Designing a small helical binder for Rrp40

The target is ribosomal RNA-processing protein 40 (Rrp40) from Galdieria, possibly one domain of it: MIVESNDVFVFPGDKLFKLENGDNIRIGQGVVKRGDGLVALKPGYLHKDGNKIWIETAQKRYIPTVGDLVIGIIVDRSSDFYQVDVGGFSTALLPILAFEGATKRNRPHLSAGSAVYARVVSADRDSEPQLSCLLPGTQHSWVTGETIFGELSQGNLIHCSISLCRNILLGRNSVFTELGKYIPFEQATGMNGRIWVRSQSAGHIVLLSNLIICSENMTNDQLSAMIKSLVSKISTQTSTTTSV

The starting binder is a 94-residue miniprotein: DDDDDDDDDEDDDDERKAIRERIEAFEEVLELLKEQLELLERSGDNDPWAKIIVELFIEALLELIEELRKRLRELDDDDDDDDDDDDDDDDDDD

In silico complex, binder last:
């Protein structure tokens, strides 16, 4: 009746908690206060971390499709492949020889928790999907441009909606092209709702992370105007601080 | 059948729903930004520009939310107050 455990799937209308006097619960996505309790508004998995409660929707599970670019997290390794979490219903397999330059004697060394940028090469419903960090066949040097597959190190991983990542990869969302006019950074965007960014400035990472998340709900004109305004205000405060 | 009027009301209701959903999405981001600011203030040894950037972002986002709330109020006022009603005259021809 009342659901109070993590990882429990809930449906809209399910009661989650009753609020008591003095409760200081922070309400996150998918949950609303109704009367003396909290109620689910979306189907998904209930999460509670400390005093914050939210629902992770089932729509956030990634369904691998051949040709997709994904950001995976290494979970385990065998002699022939890595098991990789891509946010789907199962792990994916990344063969150890599916890296540029890999041979039996020169194998990659990725540990659990490492992030990789890879392409889905097989996505059968009856088996684990298969990934590769190899560039497409003979087309790399003159056709597909400079996609860098392999380990993503020393950056920040941002989890966001699959729809946002698709729009970025299709060129419909311009957050990276607009912000790149003003600050330097690296990025990789995965169809599986994950974006990796790297910059030497923690301030730029804060700006990037929050702009990426906000951009899904902005028009391109709003996004361009906000970026220009923020960068201008940041530059003015930096110049004022250094001018003594 | 004679649902045409309802359709027009539903378009305004759809716009109000879309605006409320965008406000809710931005309010969630605002909550995350306020948590980032508290963490930056508590730790005390972060890049000083990170705090300034979060504060500027909060200000920009509050302005955007307020503009959306003004739009929502305009839709409600058009339904209620004014009414100009209609004096259309029309007609009545039956």

The site is a mostly helical surface running from about Ser201 to Thr238 of the target. Nonpolar Leu207, Leu211, Cys214, Met226, Leu230 and Ile234 lie among polar residues such as Asn210, Asn217 and Lys233, and the binder meets them with two helices. Residues numbered above 200 are always the target's, and swaps are always in the binder.

All structures and binding changes here are computed, not measured. Each step alters the template, the best design so far, and is compared with it.

1. How does p.Glu31Leu + p.Leu33Asp + p.Leu56Tyr + p.Phe57Ile compare with the template? It probably underperforms by a wide margin. Phe57 reaches Leu207, Asn210, Leu211, Cys214, Met226 and Leu230, whereas the smaller Ile57 keeps only Asn210 and Met226. Asp33 loosens from Asn210, Tyr56 gives up Ile234 while gaining Leu230 and a hydrogen bond to Ser229, and position 31 stays off the target. Losing the ring is a plausible cause, though it is not isolated.

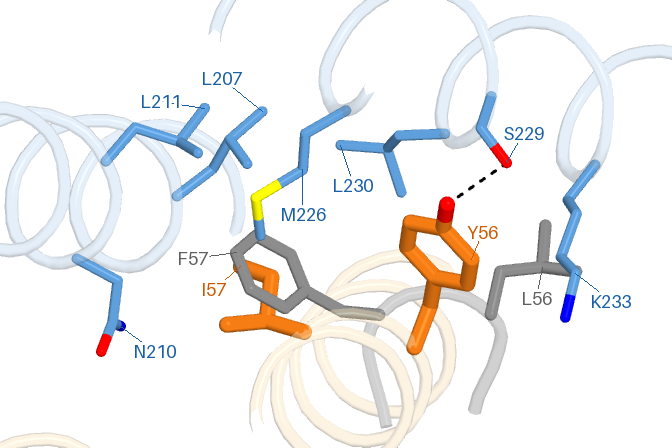
The swaps p.Phe57Ile and p.Leu56Tyr near Leu207, Leu230 and Lys233, with old side chains gray, new ones orange and target residues blue. Throughout, dashed lines are the polar contacts of just the one model drawn; a bond that most other predictions lack is treated as absent in the text.

2. Is the interaction likely to be reinforced by p.Trp49Tyr? Yes, likely reinforced. On helix 2, Trp49 lies against Gln237, Thr238 and Thr241. Tyr49 keeps Thr238, turns to His204 and Ile234, and hydrogen-bonds to His204. A smaller ring with a hydroxyl seems to suit this partly polar end of the site. This becomes the template.

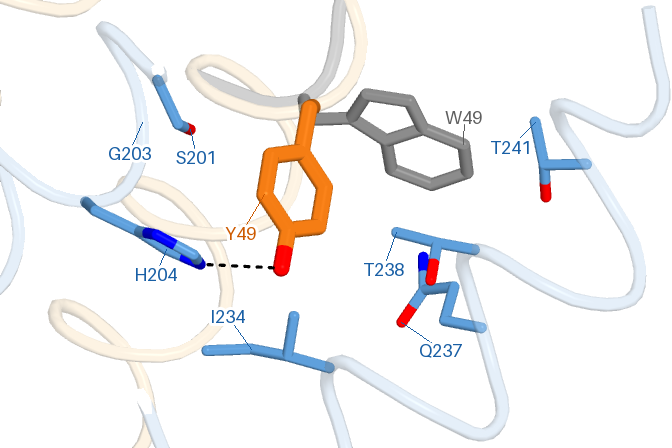
The swap p.Trp49Tyr with target His204, Ile234, Gln237 and Thr238.

3. Hypothetically, would p.Ala60Gly + p.Leu61Glu make binding worse or better? Much worse, by prediction. Leu61 rests on Cys214 and Met226, which Glu61 only grazes, and Gly60 loses alanine's faint contact with Leu230. The binder moves, and Tyr49's hydrogen bond goes. A charge beside nonpolar residues and a helix-loosening glycine could both contribute.

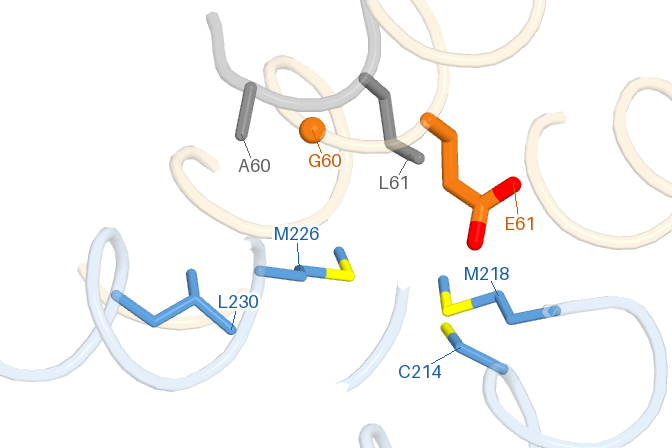
The swaps p.Leu61Glu and p.Ala60Gly near Cys214, Met226 and Leu230.

4. How does p.Asp47Ile + p.Tyr49Glu + p.Ile53Thr + p.Leu64Trp fare? It probably falls far short of the template. Glu49 bonds to Ser201 but abandons His204, Ile234 and Thr238, while Thr53 brings a hydroxyl to nonpolar Leu207 and Ile234. Loop position 47 stays marginal. Trp64 gains contact with Met218, Gln222 and Met226, apparently too little to compensate.

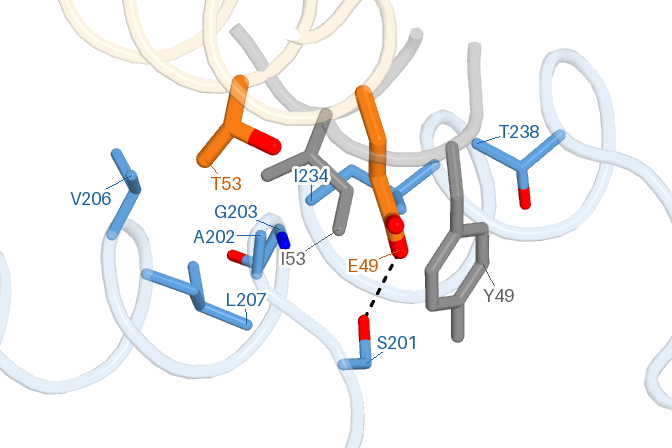
The swaps p.Tyr49Glu and p.Ile53Thr near Ser201, Leu207 and Ile234.

5. Is p.Tyr49Trp + p.Leu56Val + p.Phe57Tyr + p.Ala60Gly likely to strengthen the interaction? No, it is likely undermined severely. The binder cannot be placed reliably, so there are no new contacts to read. The set undoes step 2 and adds a hydroxyl to a ring in largely nonpolar surroundings, but no single swap can be blamed.

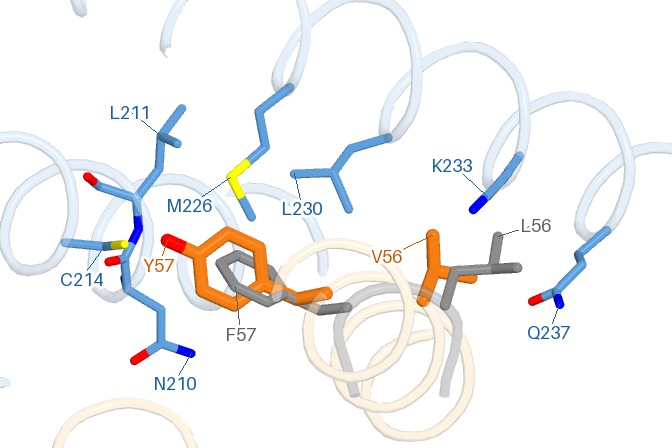
The swaps p.Phe57Tyr and p.Leu56Val with target Leu211, Met226, Leu230 and Lys233.

6. Would p.Ile52Asn + p.Leu56Asp be expected to help or hurt? It would be expected to hurt greatly. Ile52 touches Gln237 and Thr238, but Asn52 holds neither, and Asp56 keeps Lys233 while losing Ile234. Binder Glu59 gains a salt bridge to Lys233, which seems a poor return for two hydrophobic side chains.

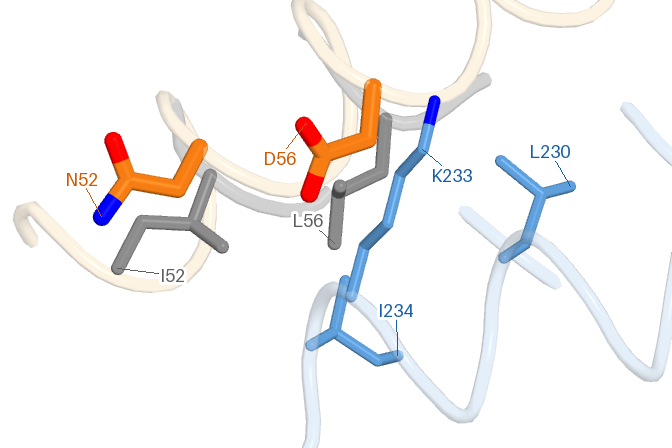
The swaps p.Leu56Asp and p.Ile52Asn near Leu230, Lys233 and Ile234, with the old binder overlaid on the new pose.

7. How does p.Ala60Leu measure up? It probably underperforms the template. Ala60 only brushes Met226 and Leu230, while Leu60 sits against both. Binder Val29 loses Asn210, but the contacts do not really explain the decline. A fuller interface need not be a better one.

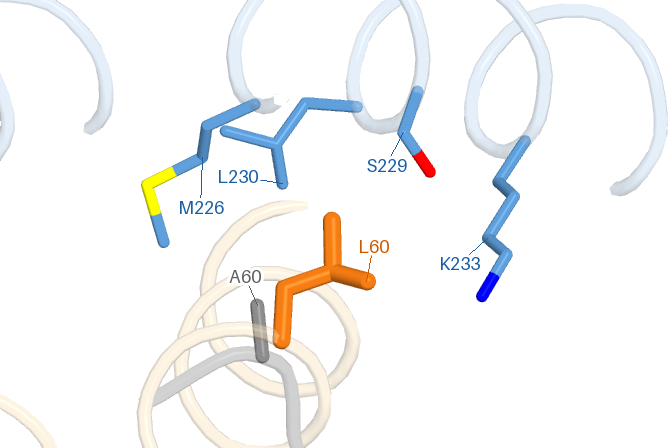
The swap p.Ala60Leu with target Met226, Ser229, Leu230 and Lys233.

8. Is the interaction likely to gain from p.Gln36Asp + p.Ile52Phe + p.Val54Met + p.Phe57Ser? No, it likely suffers heavily. Asp36 loses glutamine's hydrogen bond to Asn210. Ser57 makes its own bond there but surrenders all of the ring's nonpolar partners. Phe52 trades Thr238 for Ile234, and Met54 stays on Val206. As in step 1, suspicion falls on removing Phe57.

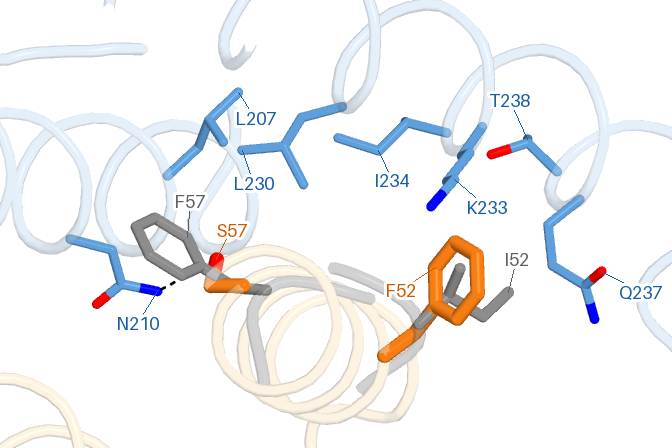
The swaps p.Phe57Ser and p.Ile52Phe near Leu207, Asn210, Ile234 and Gln237.

9. In principle, would p.Asp7Met + p.Leu33Val make binding worse or better? Better, by prediction. Position 7 has no lasting contact either way, and on helix 1 Val33 meets Asn210 just as Leu33 does. Binder Val29 and Phe57 even lose Asn210 and Leu207, respectively, so the contacts leave the gain unexplained. Both swaps enter the template.

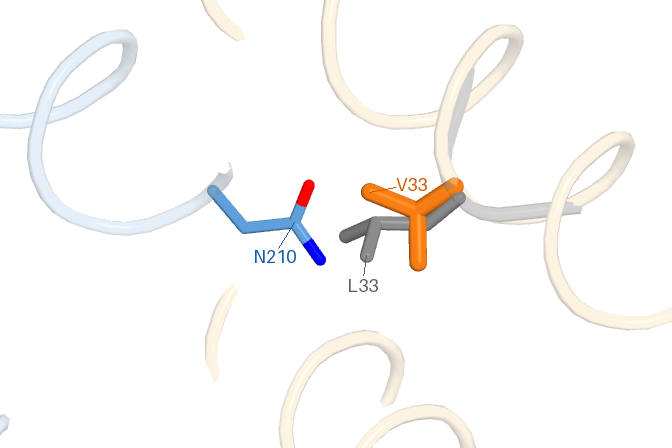
The swap p.Leu33Val beside target Asn210, with the old binder overlaid on the new pose.

10. How does p.Ile53Phe compare? It probably does worse than the template. Ile53 fits against Gly203, Leu207 and Ile234. Phe53 leaves Leu207 and reaches His204 and Thr238, the binder repositions, and Tyr49 loses His204, hydrogen bond included. The larger ring appears to compete with its neighbor.

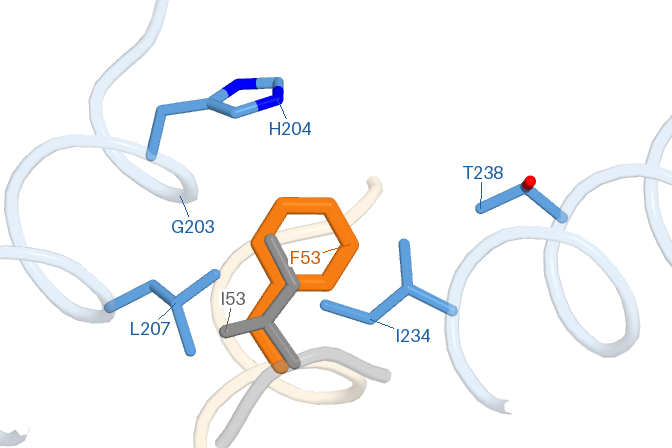
The swap p.Ile53Phe among Gly203, His204, Leu207, Ile234 and Thr238.

11. Is p.Ala18Met + p.Ala25Tyr + p.Gln36Val + p.Pro48Ile likely to reinforce the interaction? No, it is likely much weakened, and no dependable placement emerges. In the template, Ala18 and Pro48 are off the target, Ala25 lies against Asn217, and Gln36 bonds to Asn210. Tyrosine might crowd Asn217, and valine's side chain cannot hydrogen-bond, but these explanations remain guesses.

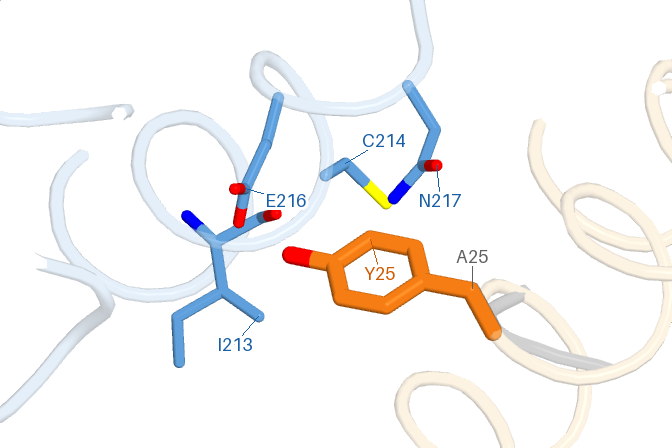
The swap p.Ala25Tyr near Ile213, Cys214, Glu216 and Asn217, with the variant overlaid on the earlier design's pose.

12. Hypothetically, would p.Arg22Gln + p.Ala50Val + p.Leu56Ile + p.Leu64Phe weaken binding or improve it? Improve it, by prediction. Gln22 preserves arginine's hydrogen bonds to Gln222 and the Asn217 backbone, and Ile56 preserves contact with Lys233, Ile234 and Gln237. Val50 reaches Ala202, while Phe64 exchanges Met226 for Met218 and Gln222. The binder resettles, and Phe57 regains Leu207. Extending the edges while preserving the center may be what helps, though the credit cannot be divided. All four swaps join the template.

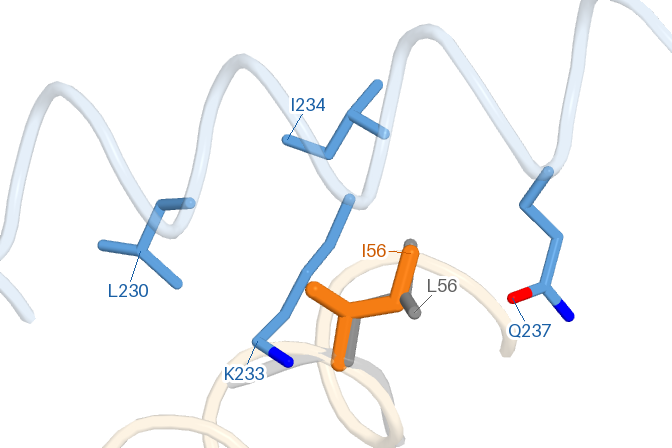
The swap p.Leu56Ile near Lys233, Ile234 and Gln237, with the old binder overlaid on the new pose.

13. How does p.Ala25Gly + p.Ala60Glu perform? It probably matches the template, which is kept. Gly25 pulls back from Asn217. Glu60 retains Leu230 and adds Met226, a hydrogen bond to Ser229 and a salt bridge to Lys233. Binder Glu59 loses its own bridge to that lysine, however, so the gain may be only an exchange.

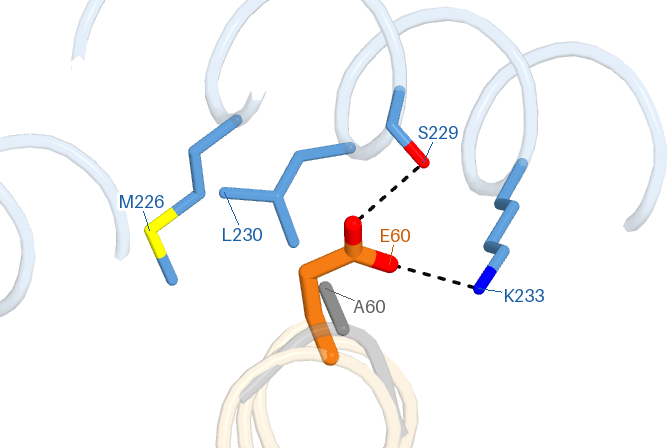
The swap p.Ala60Glu with target Met226, Ser229, Leu230 and Lys233.

14. Is the interaction likely to be reinforced by p.Ala25Gly + p.Val54Leu? No, likely left as is, and the template stays. Leu54 firms up valine's light touch on Val206, and binder Val33 regains Asn210. Meanwhile Gly25 again loosens from Asn217, and Phe57 loses Cys214. These changes may cancel out.

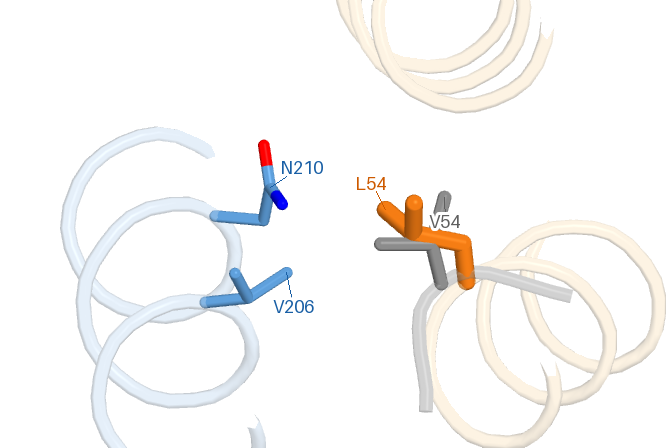
The swap p.Val54Leu near target Val206 and Asn210.

15. Would p.Glu35Arg be expected to make binding worse or better? Neither, by prediction. This helix 1 position has no persistent target contact with either side chain, which probably explains why reversing its charge matters so little.

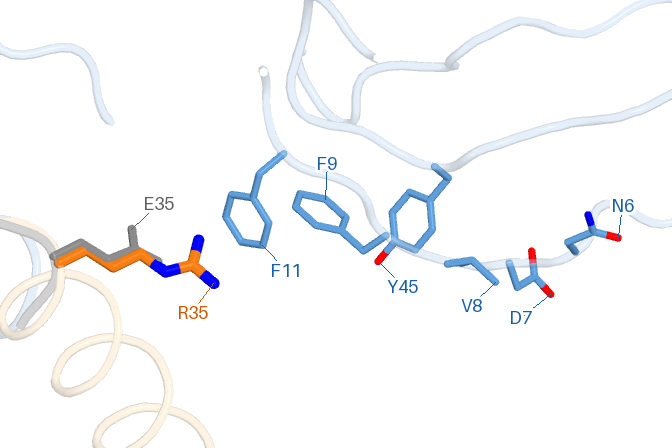
The swap p.Glu35Arg with the target's Asp7, Val8, Phe9, Phe11 and Tyr45.

The best design overall comes from step 12 and also carries the swaps of steps 2 and 9. Its interface is modelled with confidence, and it is predicted to bind far better than the start: DDDDDDMDDEDDDDERKAIREQIEAFEEVLELVKEQLELLERSGDNDPYVKIIVEIFIEALLEFIEELRKRLRELDDDDDDDDDDDDDDDDDDD

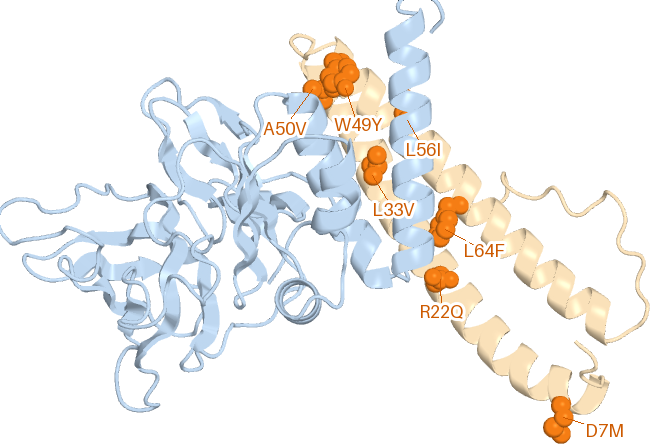
The final complex, with the target pale blue, the binder pale orange and side chains that differ from the start as orange spheres.

So what does this target want? The predictions favor a hydrophobic face on helix 2: Phe57 in the patch around Leu207, Leu211 and Leu230, a branched aliphatic residue at 53, and nonpolar side chains at 52, 56 and 61. At one end they favor Tyr49 beside His204, with Val50 on Ala202. At the other, Phe64 meets Met218, although it and Val50 are supported only as part of a set. On helix 1, Phe26 and Val29 cover Cys214, and Gln22 and Gln36 supply hydrogen bonds. Around the rim, Glu59 and Glu63 pair with the target's Lys233.

The predictions discourage a bulky ring at 53 and leucine at 60, although glutamate at 60 appears tolerable. With less certainty, since these swaps come in groups, they also discourage replacing Phe57 or Gln36, and putting polar or charged side chains at 52, 53, 56 or 61.